The target is an antibiotic biosynthesis monooxygenase from Arachnia, or possibly one domain of it. The site of interest combines a helical surface with neighboring strands and loops.

Target sequence: MAVSLIARSECRDGARELVAGLIGAYSEHVNASPGTVRFEVHTERDNPNQFVVIECYRDEDAFKAHLADSENAVFNDKLRPLISGDASELTFLEVP

The starting design is a 64-residue minibinder: MKELKYKNTKEMKKEVKRLIKKYAREGRSFEEMLEENFTELEQLIVKNFYKRPFLEEVEREKRR

Computed backbone of the complex, before any changes:
């Protein structure tokens, strides 16, 4: 069963370009994986510091592989000092 | 995802922050915190986002 989620990260003032670059490069890596159905980077229209990534992985094993990928940990370590709060926030989605 | 106790990481975040403070104060390890409180999938999520915050809390407790 596919795993769908939204990842939200609000960048600190002045960090938008850096965060966009980090998420953009990371998205290329994630989208190169065959287990990734979707990894699409957005910001909110009325709050461009609020990054929103729309994610889908073909199954739970693909999602676990994404979480275990060393590039995921590297990305999150680089991102953390640039965002408000301690970590990206994930919301898992279901088909109605 | 039947292995998740929480509907989203926002709910999990409150508990993780509480546990980080508790385990750091008690001198217990991050791995103990993970194993005692979270499912396998949740442990992967917490490990990716909260290892550094845990280490920072450990350092904060040493300075008390």
């Amino acid at each position: 069963m596919a795993v769908s989620l939204i990842a939200r990260s609000e960048c600190r003032d002045g960090a938008r370009e850096l965060v966009a670059g980090l998420i953009g490069a990371y998205s290329e890596h994630v989208n190169a994986s065959p287990g990734t159905v979707r990894f699409e980077v957005h910001t909110e229209r009325d709050n461009p510091n609020q990054f929103v990534v729309i994610e889908c992985y073909r199954d739970e094993d693909a999602f676990k592989a994404h979480l275990a990928d060393s590039e995921n940990a590297v990305f999150n370590d680089k991102l953390r000092p640039l965002i408000s709060g301690d970590a990206s926030e994930l919301t898992f989605l279901e088909v109605p | 995802m039947k292995e998740l106790k929480y509907k989203n990481t926002k709910e999990m975040k409150k508990e993780v922050k509480r546990l980080i403070k508790k385990y750091a104060r008690e001198g217990r390890s991050f791995e103990e915190m993970l194993e005692e409180n979270f499912t396998e999938l949740e442990q992967l999520i917490v490990k990716n986002f909260y290892k550094r915050p845990f280490l920072e809390e450990v350092e904060r407790e040493k300075r008390r």

Every effect on binding described here comes from a calculation on computed structures, and nothing is measured in the laboratory. Each step makes one mutation in the baseline, the best binder design so far.

Q: Lys13, in the binder's first helix, has no reliable contacts, since the starting design cannot be placed on the target with confidence. What does p.Lys13Arg do?

A: The calculation rates it about the same, and the baseline stays. Arg13 is modelled against target Asp86 and in a salt bridge with target Glu89, but these contacts bring no overall gain.

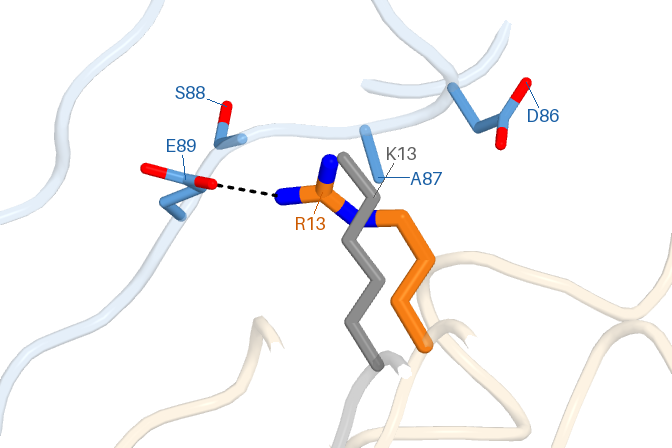
Close-up of p.Lys13Arg, with the old side chain gray, the new one orange, and target Asp86, Ala87, Ser88 and Glu89 blue. The close-ups each come from a single predicted structure, whose polar contacts are dashed; a bond that most other predictions lack is treated as absent in the text.

Q: Phe49, in the binder's third helix, also has no dependable partners. How does p.Phe49Met fare?

A: It makes no real difference and is not kept. With a flexible chain in place of the ring, the binder's position remains uncertain.

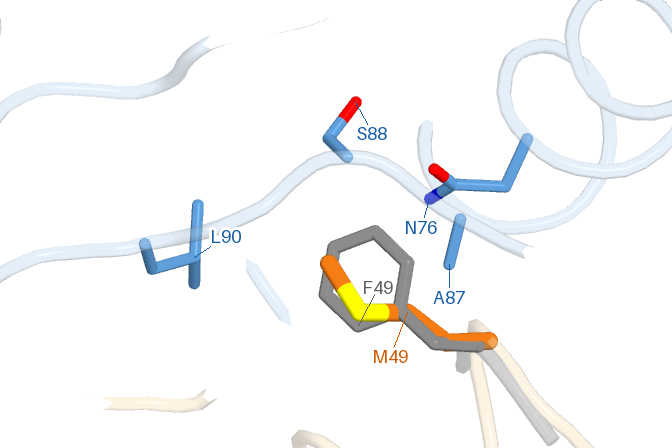
p.Phe49Met with target Asn76, Ala87, Ser88 and Leu90.

Q: Next door, binder Asn48 likewise lacks defined contacts. What follows from p.Asn48Gly?

A: This mutation is strongly favored by the calculation and enters the baseline. The binder now has a defined position, with the Gly48 backbone hydrogen bonded to target Asn76. Removing the side chain probably lets the third helix approach the target's helical surface closely.

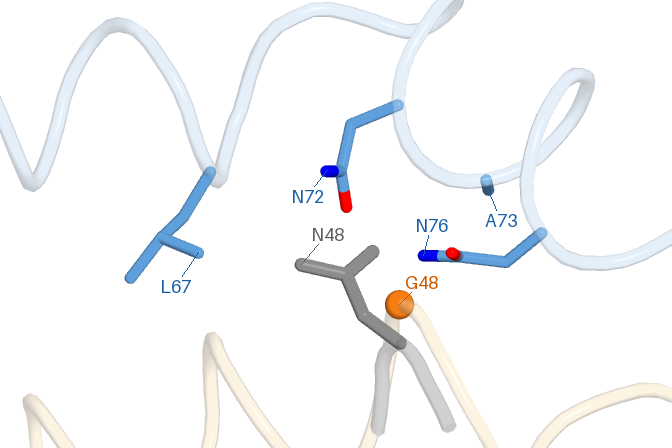
p.Asn48Gly beside target Leu67, Asn72, Ala73 and Asn76.

Q: In the first helix, binder Lys10 rests against target Glu89 and hydrogen bonds to it through the backbone. How is p.Lys10Leu judged?

A: It is disfavored, so lysine stays. Leu10 only grazes target Glu89. Binder Thr9 loses its backbone pairing with target Leu90, and binder Glu3 its salt bridge with target Lys64. A branched, nonpolar side chain may be a poor neighbor for the carboxylate, unsettling the start of this helix.

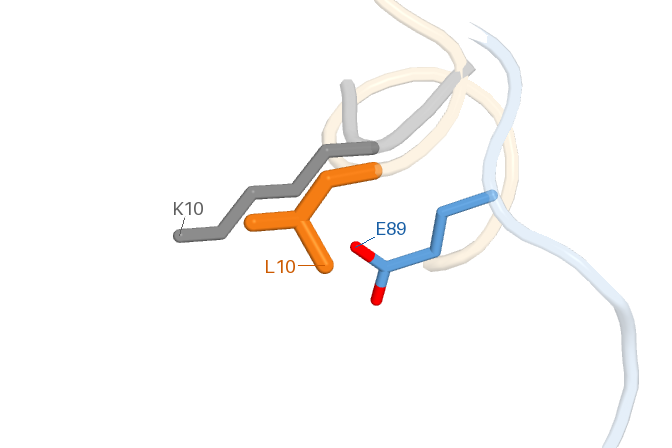
p.Lys10Leu next to target Glu89.

Q: Binder Arg52, in the third helix, lies against target Asp77 and forms a salt bridge with it. What is the effect of p.Arg52Lys?

A: The result is a tie, and arginine is retained. Lys52 still touches target Asp77 but lacks the salt bridge, which suggests that this ion pair contributes little.

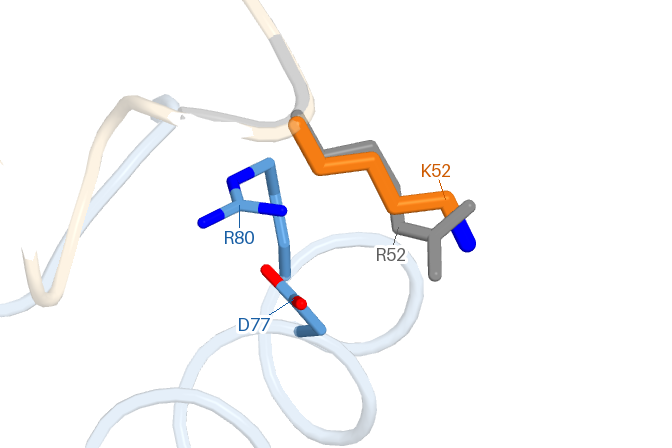
p.Arg52Lys with target Asp77 and Arg80.

Q: Binder Lys13 now forms salt bridges with target Asp86 and Glu89 and a hydrogen bond to the backbone of target Ala87. What happens with p.Lys13Thr?

A: The calculation is indifferent, leaving the baseline as it is. The short Thr13 scarcely reaches target Asp86, and binder Tyr50 loses its hydrogen bond to that residue. The contacts do not explain why these losses cost so little.

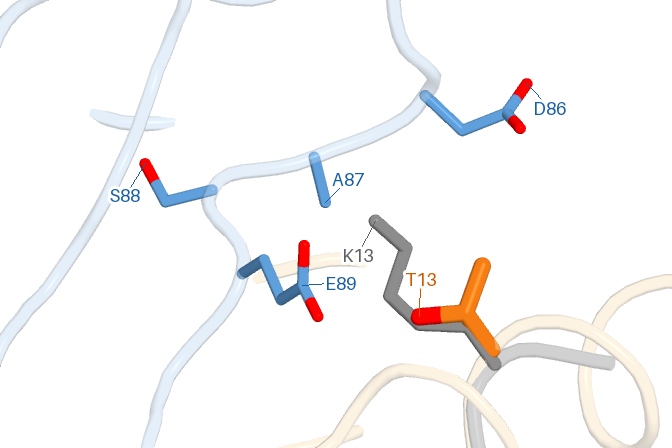
p.Lys13Thr near target Asp86, Ala87, Ser88 and Glu89.

Q: Binder Gly48 meets target Asn76 through a backbone hydrogen bond. How does adding a methyl group, p.Gly48Ala, turn out?

A: Alanine is disfavored by the calculation and dropped. Its backbone keeps the bond, but binder Ile45 leaves target Leu67, and the salt bridges from binder Glu3 to target Lys64 and binder Lys13 to target Asp86 disappear. Alanine usually suits a helix better than glycine, yet here even a methyl seems to push the partners out of alignment.

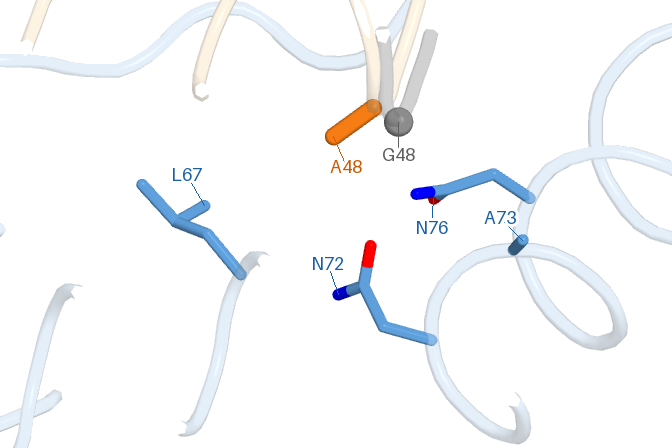
p.Gly48Ala beside target Leu67, Asn72, Ala73 and Asn76.

Q: Binder Lys10 still leans on target Glu89 and offers it a backbone hydrogen bond. What about p.Lys10Thr?

A: It comes out level with the baseline and is not adopted. Thr10 preserves the backbone bond and adds one from its hydroxyl to the same glutamate. Taken with the leucine result, this suggests that polarity matters more here than positive charge.

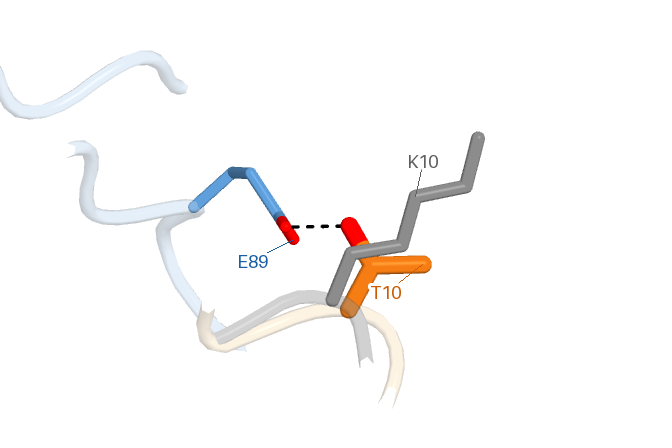
p.Lys10Thr next to target Glu89.

Q: Binder Ile45, in the third helix, nestles against target Leu67 and Phe92. What does p.Ile45Val do?

A: The calculation strongly disfavors it, and isoleucine remains. The binder can no longer be positioned reliably. Valine is only one carbon smaller, so this hydrophobic patch appears to need the full reach of isoleucine.

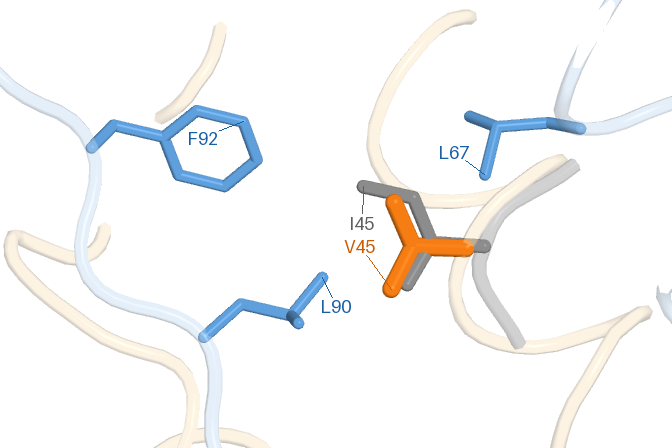
p.Ile45Val with target Leu67, Leu90 and Phe92.

Q: Farther along that helix, binder Pro53 sits against target Arg80. How does p.Pro53Gln compare?

A: Glutamine is disfavored and set aside. It merely brushes target Asp86, while binder Tyr50 loses its packing and hydrogen bond there, and binder Gly48 loses its bond to target Asn76. Proline's compact ring or constrained backbone may hold this stretch in place.

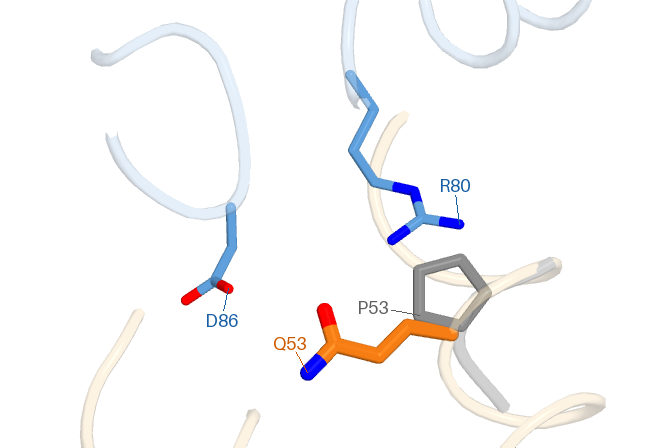
p.Pro53Gln near target Arg80 and Asp86.

Q: With binder Pro53 still against target Arg80, what does an aromatic ring do in p.Pro53Tyr?

A: This one is heavily disfavored by the calculation, so proline stays. Tyr53 makes only glancing contact with target Asp86, and binder Arg52 now lies against target Arg80. The large ring probably cannot fit where proline does.

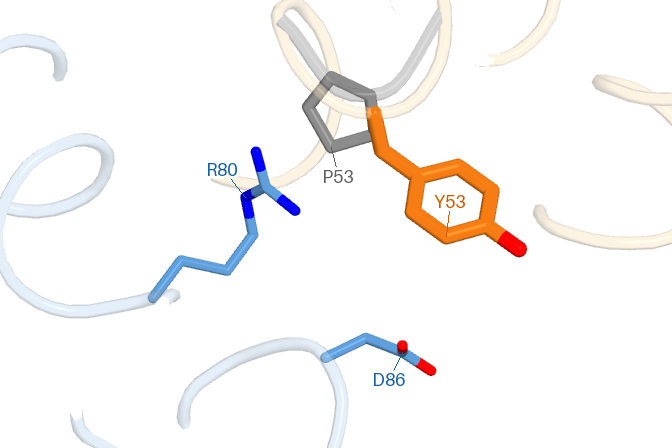
p.Pro53Tyr near target Arg80 and Asp86.

Q: Binder Tyr50, in the third helix, presses against target Asp86 and hydrogen bonds to it. What is the verdict on p.Tyr50Arg?

A: It is disfavored by a wide margin and discarded. No trustworthy arrangement of the complex remains. Although arginine could in principle pair with aspartate, charge apparently cannot replace the shape and hydroxyl of the tyrosine ring.

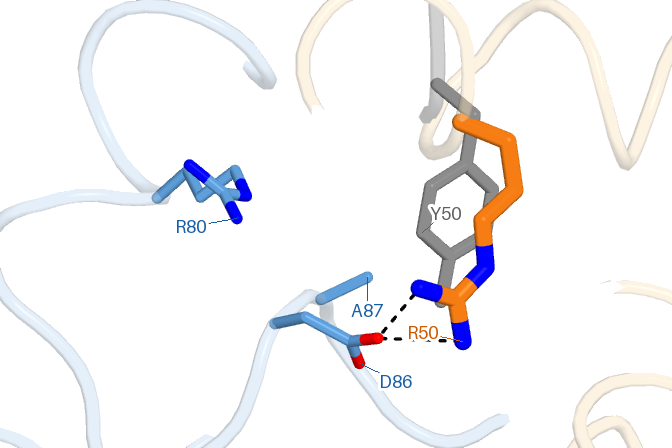
p.Tyr50Arg with target Arg80, Asp86 and Ala87.

Q: In the baseline containing Gly48, binder Phe49 contacts target Asn76, Ala87, Ser88 and Leu90. How does p.Phe49Met fare in this setting?

A: It is favored by the calculation and joins the baseline. Met49 keeps the packing with target Ala87, Ser88 and Leu90, and its backbone hydrogen bonds to target Arg80. Elsewhere, binder Glu3 loses both an unfavorable approach to target Glu60 and its salt bridge with target Lys64, against which binder Leu41 also stops packing. Flexible methionine may fit this surface better than a rigid ring. The same mutation is neutral in the starting design, so its benefit seems to depend on Gly48 seating the helix.

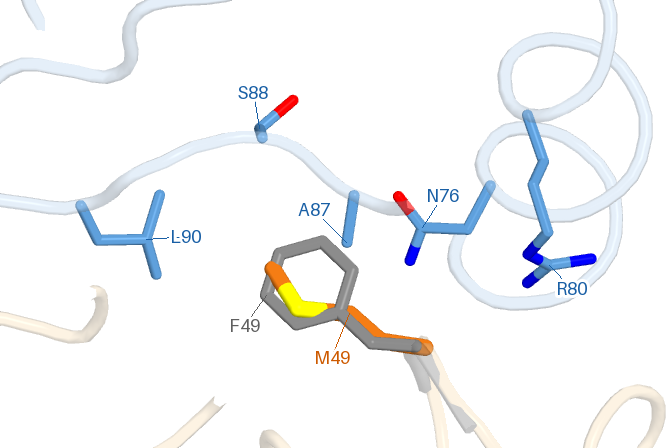
p.Phe49Met among target Asn76, Arg80, Ala87, Ser88 and Leu90.

Q: Leu4, in the binder's opening loop, touches target Phe92. What comes of p.Leu4Phe?

A: Neither version is preferred, and leucine stays. Phe4 touches the same target ring, while binder Asn8 loses contact with target Thr91. Either hydrophobic side chain seems adequate here.

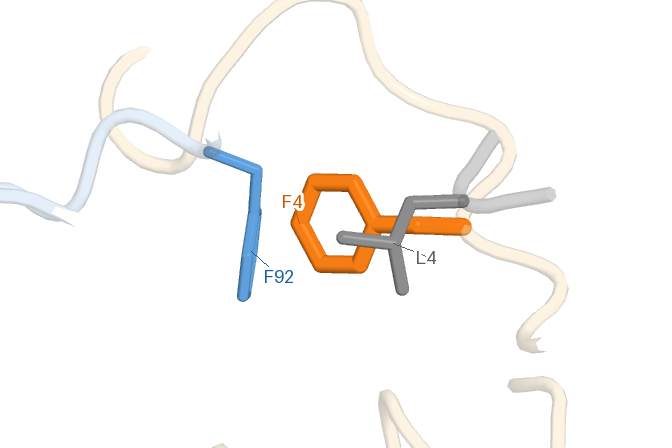
p.Leu4Phe beside target Phe92.

Q: Binder Pro53 rests on target Arg80 in this baseline too. How is the nonpolar replacement p.Pro53Leu rated?

A: The calculation sharply disfavors it, and it is not kept. Leu53 lies against target Asp86, and salt bridges appear from binder Glu3 to target Lys64 and binder Glu56 to target Arg80. However, binder Lys13, Met49 and Tyr50 lose their hydrogen bonds to target Ala87, Arg80 and Asp86, respectively. As with glutamine and tyrosine, replacing proline probably distorts the local fit, and the new ion pairs do not compensate.

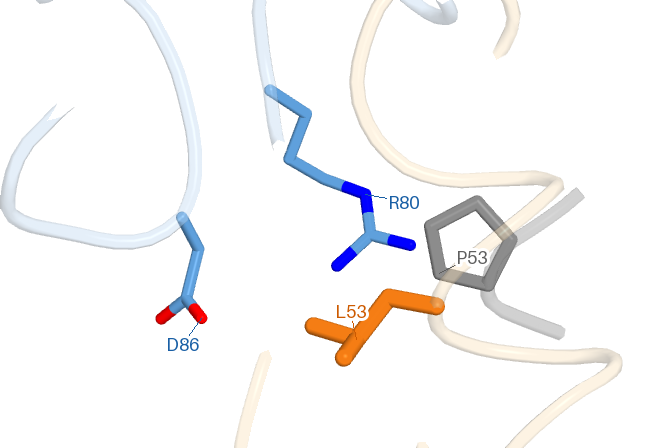
p.Pro53Leu near target Arg80 and Asp86.

Q: Binder Lys13 currently touches target Ala87, hydrogen bonds to its backbone and forms a salt bridge with target Glu89. What does p.Lys13Arg do here?

A: Arginine is favored by the calculation and carried forward. It keeps those contacts and adds a salt bridge with target Asp86, while binder Thr9 gains a hydrogen bond to target Glu89. The broad guanidinium group may span the acidic residues better than lysine does. Since arginine makes no difference at the start, and threonine ties with lysine in an earlier baseline, the gain likely depends on the surrounding interface.

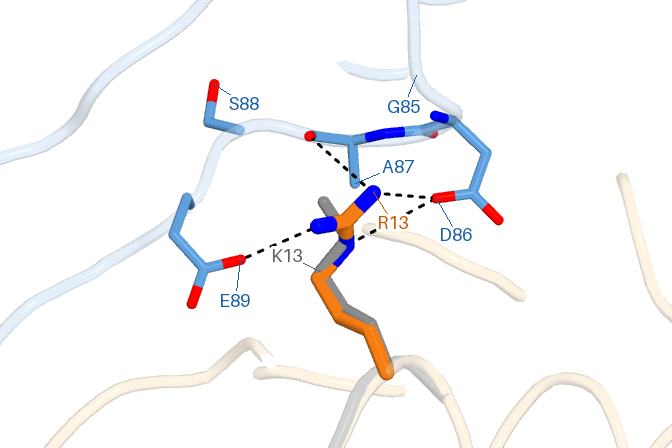
p.Lys13Arg with target Gly85, Asp86, Ala87, Ser88 and Glu89.

Q: Binder Glu3, in the opening loop, now hardly reaches target Lys64. How does p.Glu3Asn turn out?

A: The rating is essentially unchanged, so glutamate remains. Asn3 hydrogen bonds to target Glu60, but binder Arg13 loses its bond to the backbone of target Ala87. The gain and loss may cancel.

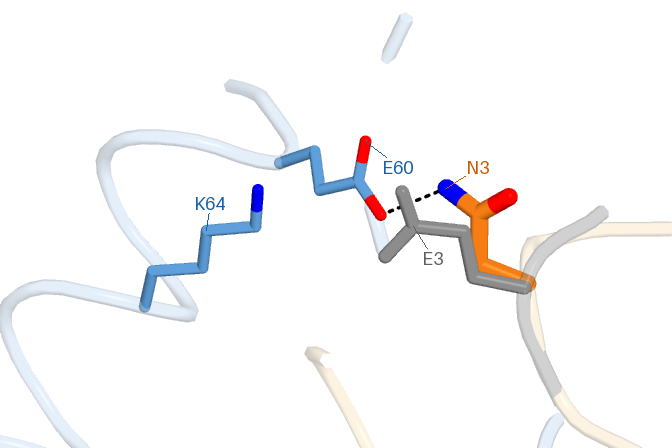
p.Glu3Asn near target Glu60 and Lys64.

Q: Binder Met49 fits against target Ala87 and Leu90, with a backbone hydrogen bond to target Arg80. What results from p.Met49Leu?

A: Leucine is strongly disfavored by the calculation, and methionine stays. The binder's placement becomes uncertain. Because methionine and phenylalanine can both occupy this spot, shape seems to matter beyond hydrophobicity: leucine's forked end may fit poorly where a slender chain or flat ring is accepted.

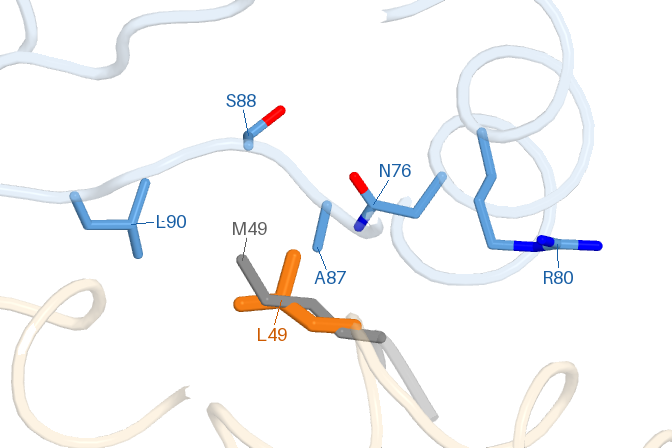
p.Met49Leu among target Asn76, Arg80, Ala87, Ser88 and Leu90.

The best design overall is p.Lys13Arg/p.Asn48Gly/p.Phe49Met. The calculation strongly favors it over the start, and its interface is predicted with confidence.

Final sequence: MKELKYKNTKEMRKEVKRLIKKYAREGRSFEEMLEENFTELEQLIVKGMYKRPFLEEVEREKRR

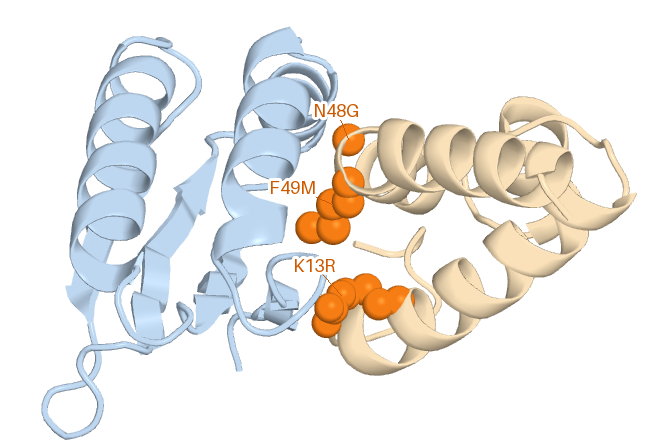
The whole final complex, with the target pale blue, the binder pale orange and the side chains that differ from the start as orange spheres.

Against this target, the predictions favor a closely fitted third helix in the binder. That means Ile45 reaching target Leu67 and Phe92, Gly48 leaving room beside target Asn76, and flexible Met49 against target Ala87 and Leu90. Binder Tyr50 supplies a ring and hydroxyl for target Asp86, and compact binder Pro53 meets target Arg80. In the first helix, the predictions favor binder Arg13 spanning target Asp86 and Glu89 once the third helix is seated, along with a polar residue at position 10 and backbone pairing between binder Thr9 and target Leu90.

Binder positions 3, 4 and 52 tolerate the modest changes tried. For predicted binding, the things to avoid are a side chain at 48, a shorter one at 45, leucine at 10 or 49, arginine at 50, and a larger residue in place of Pro53.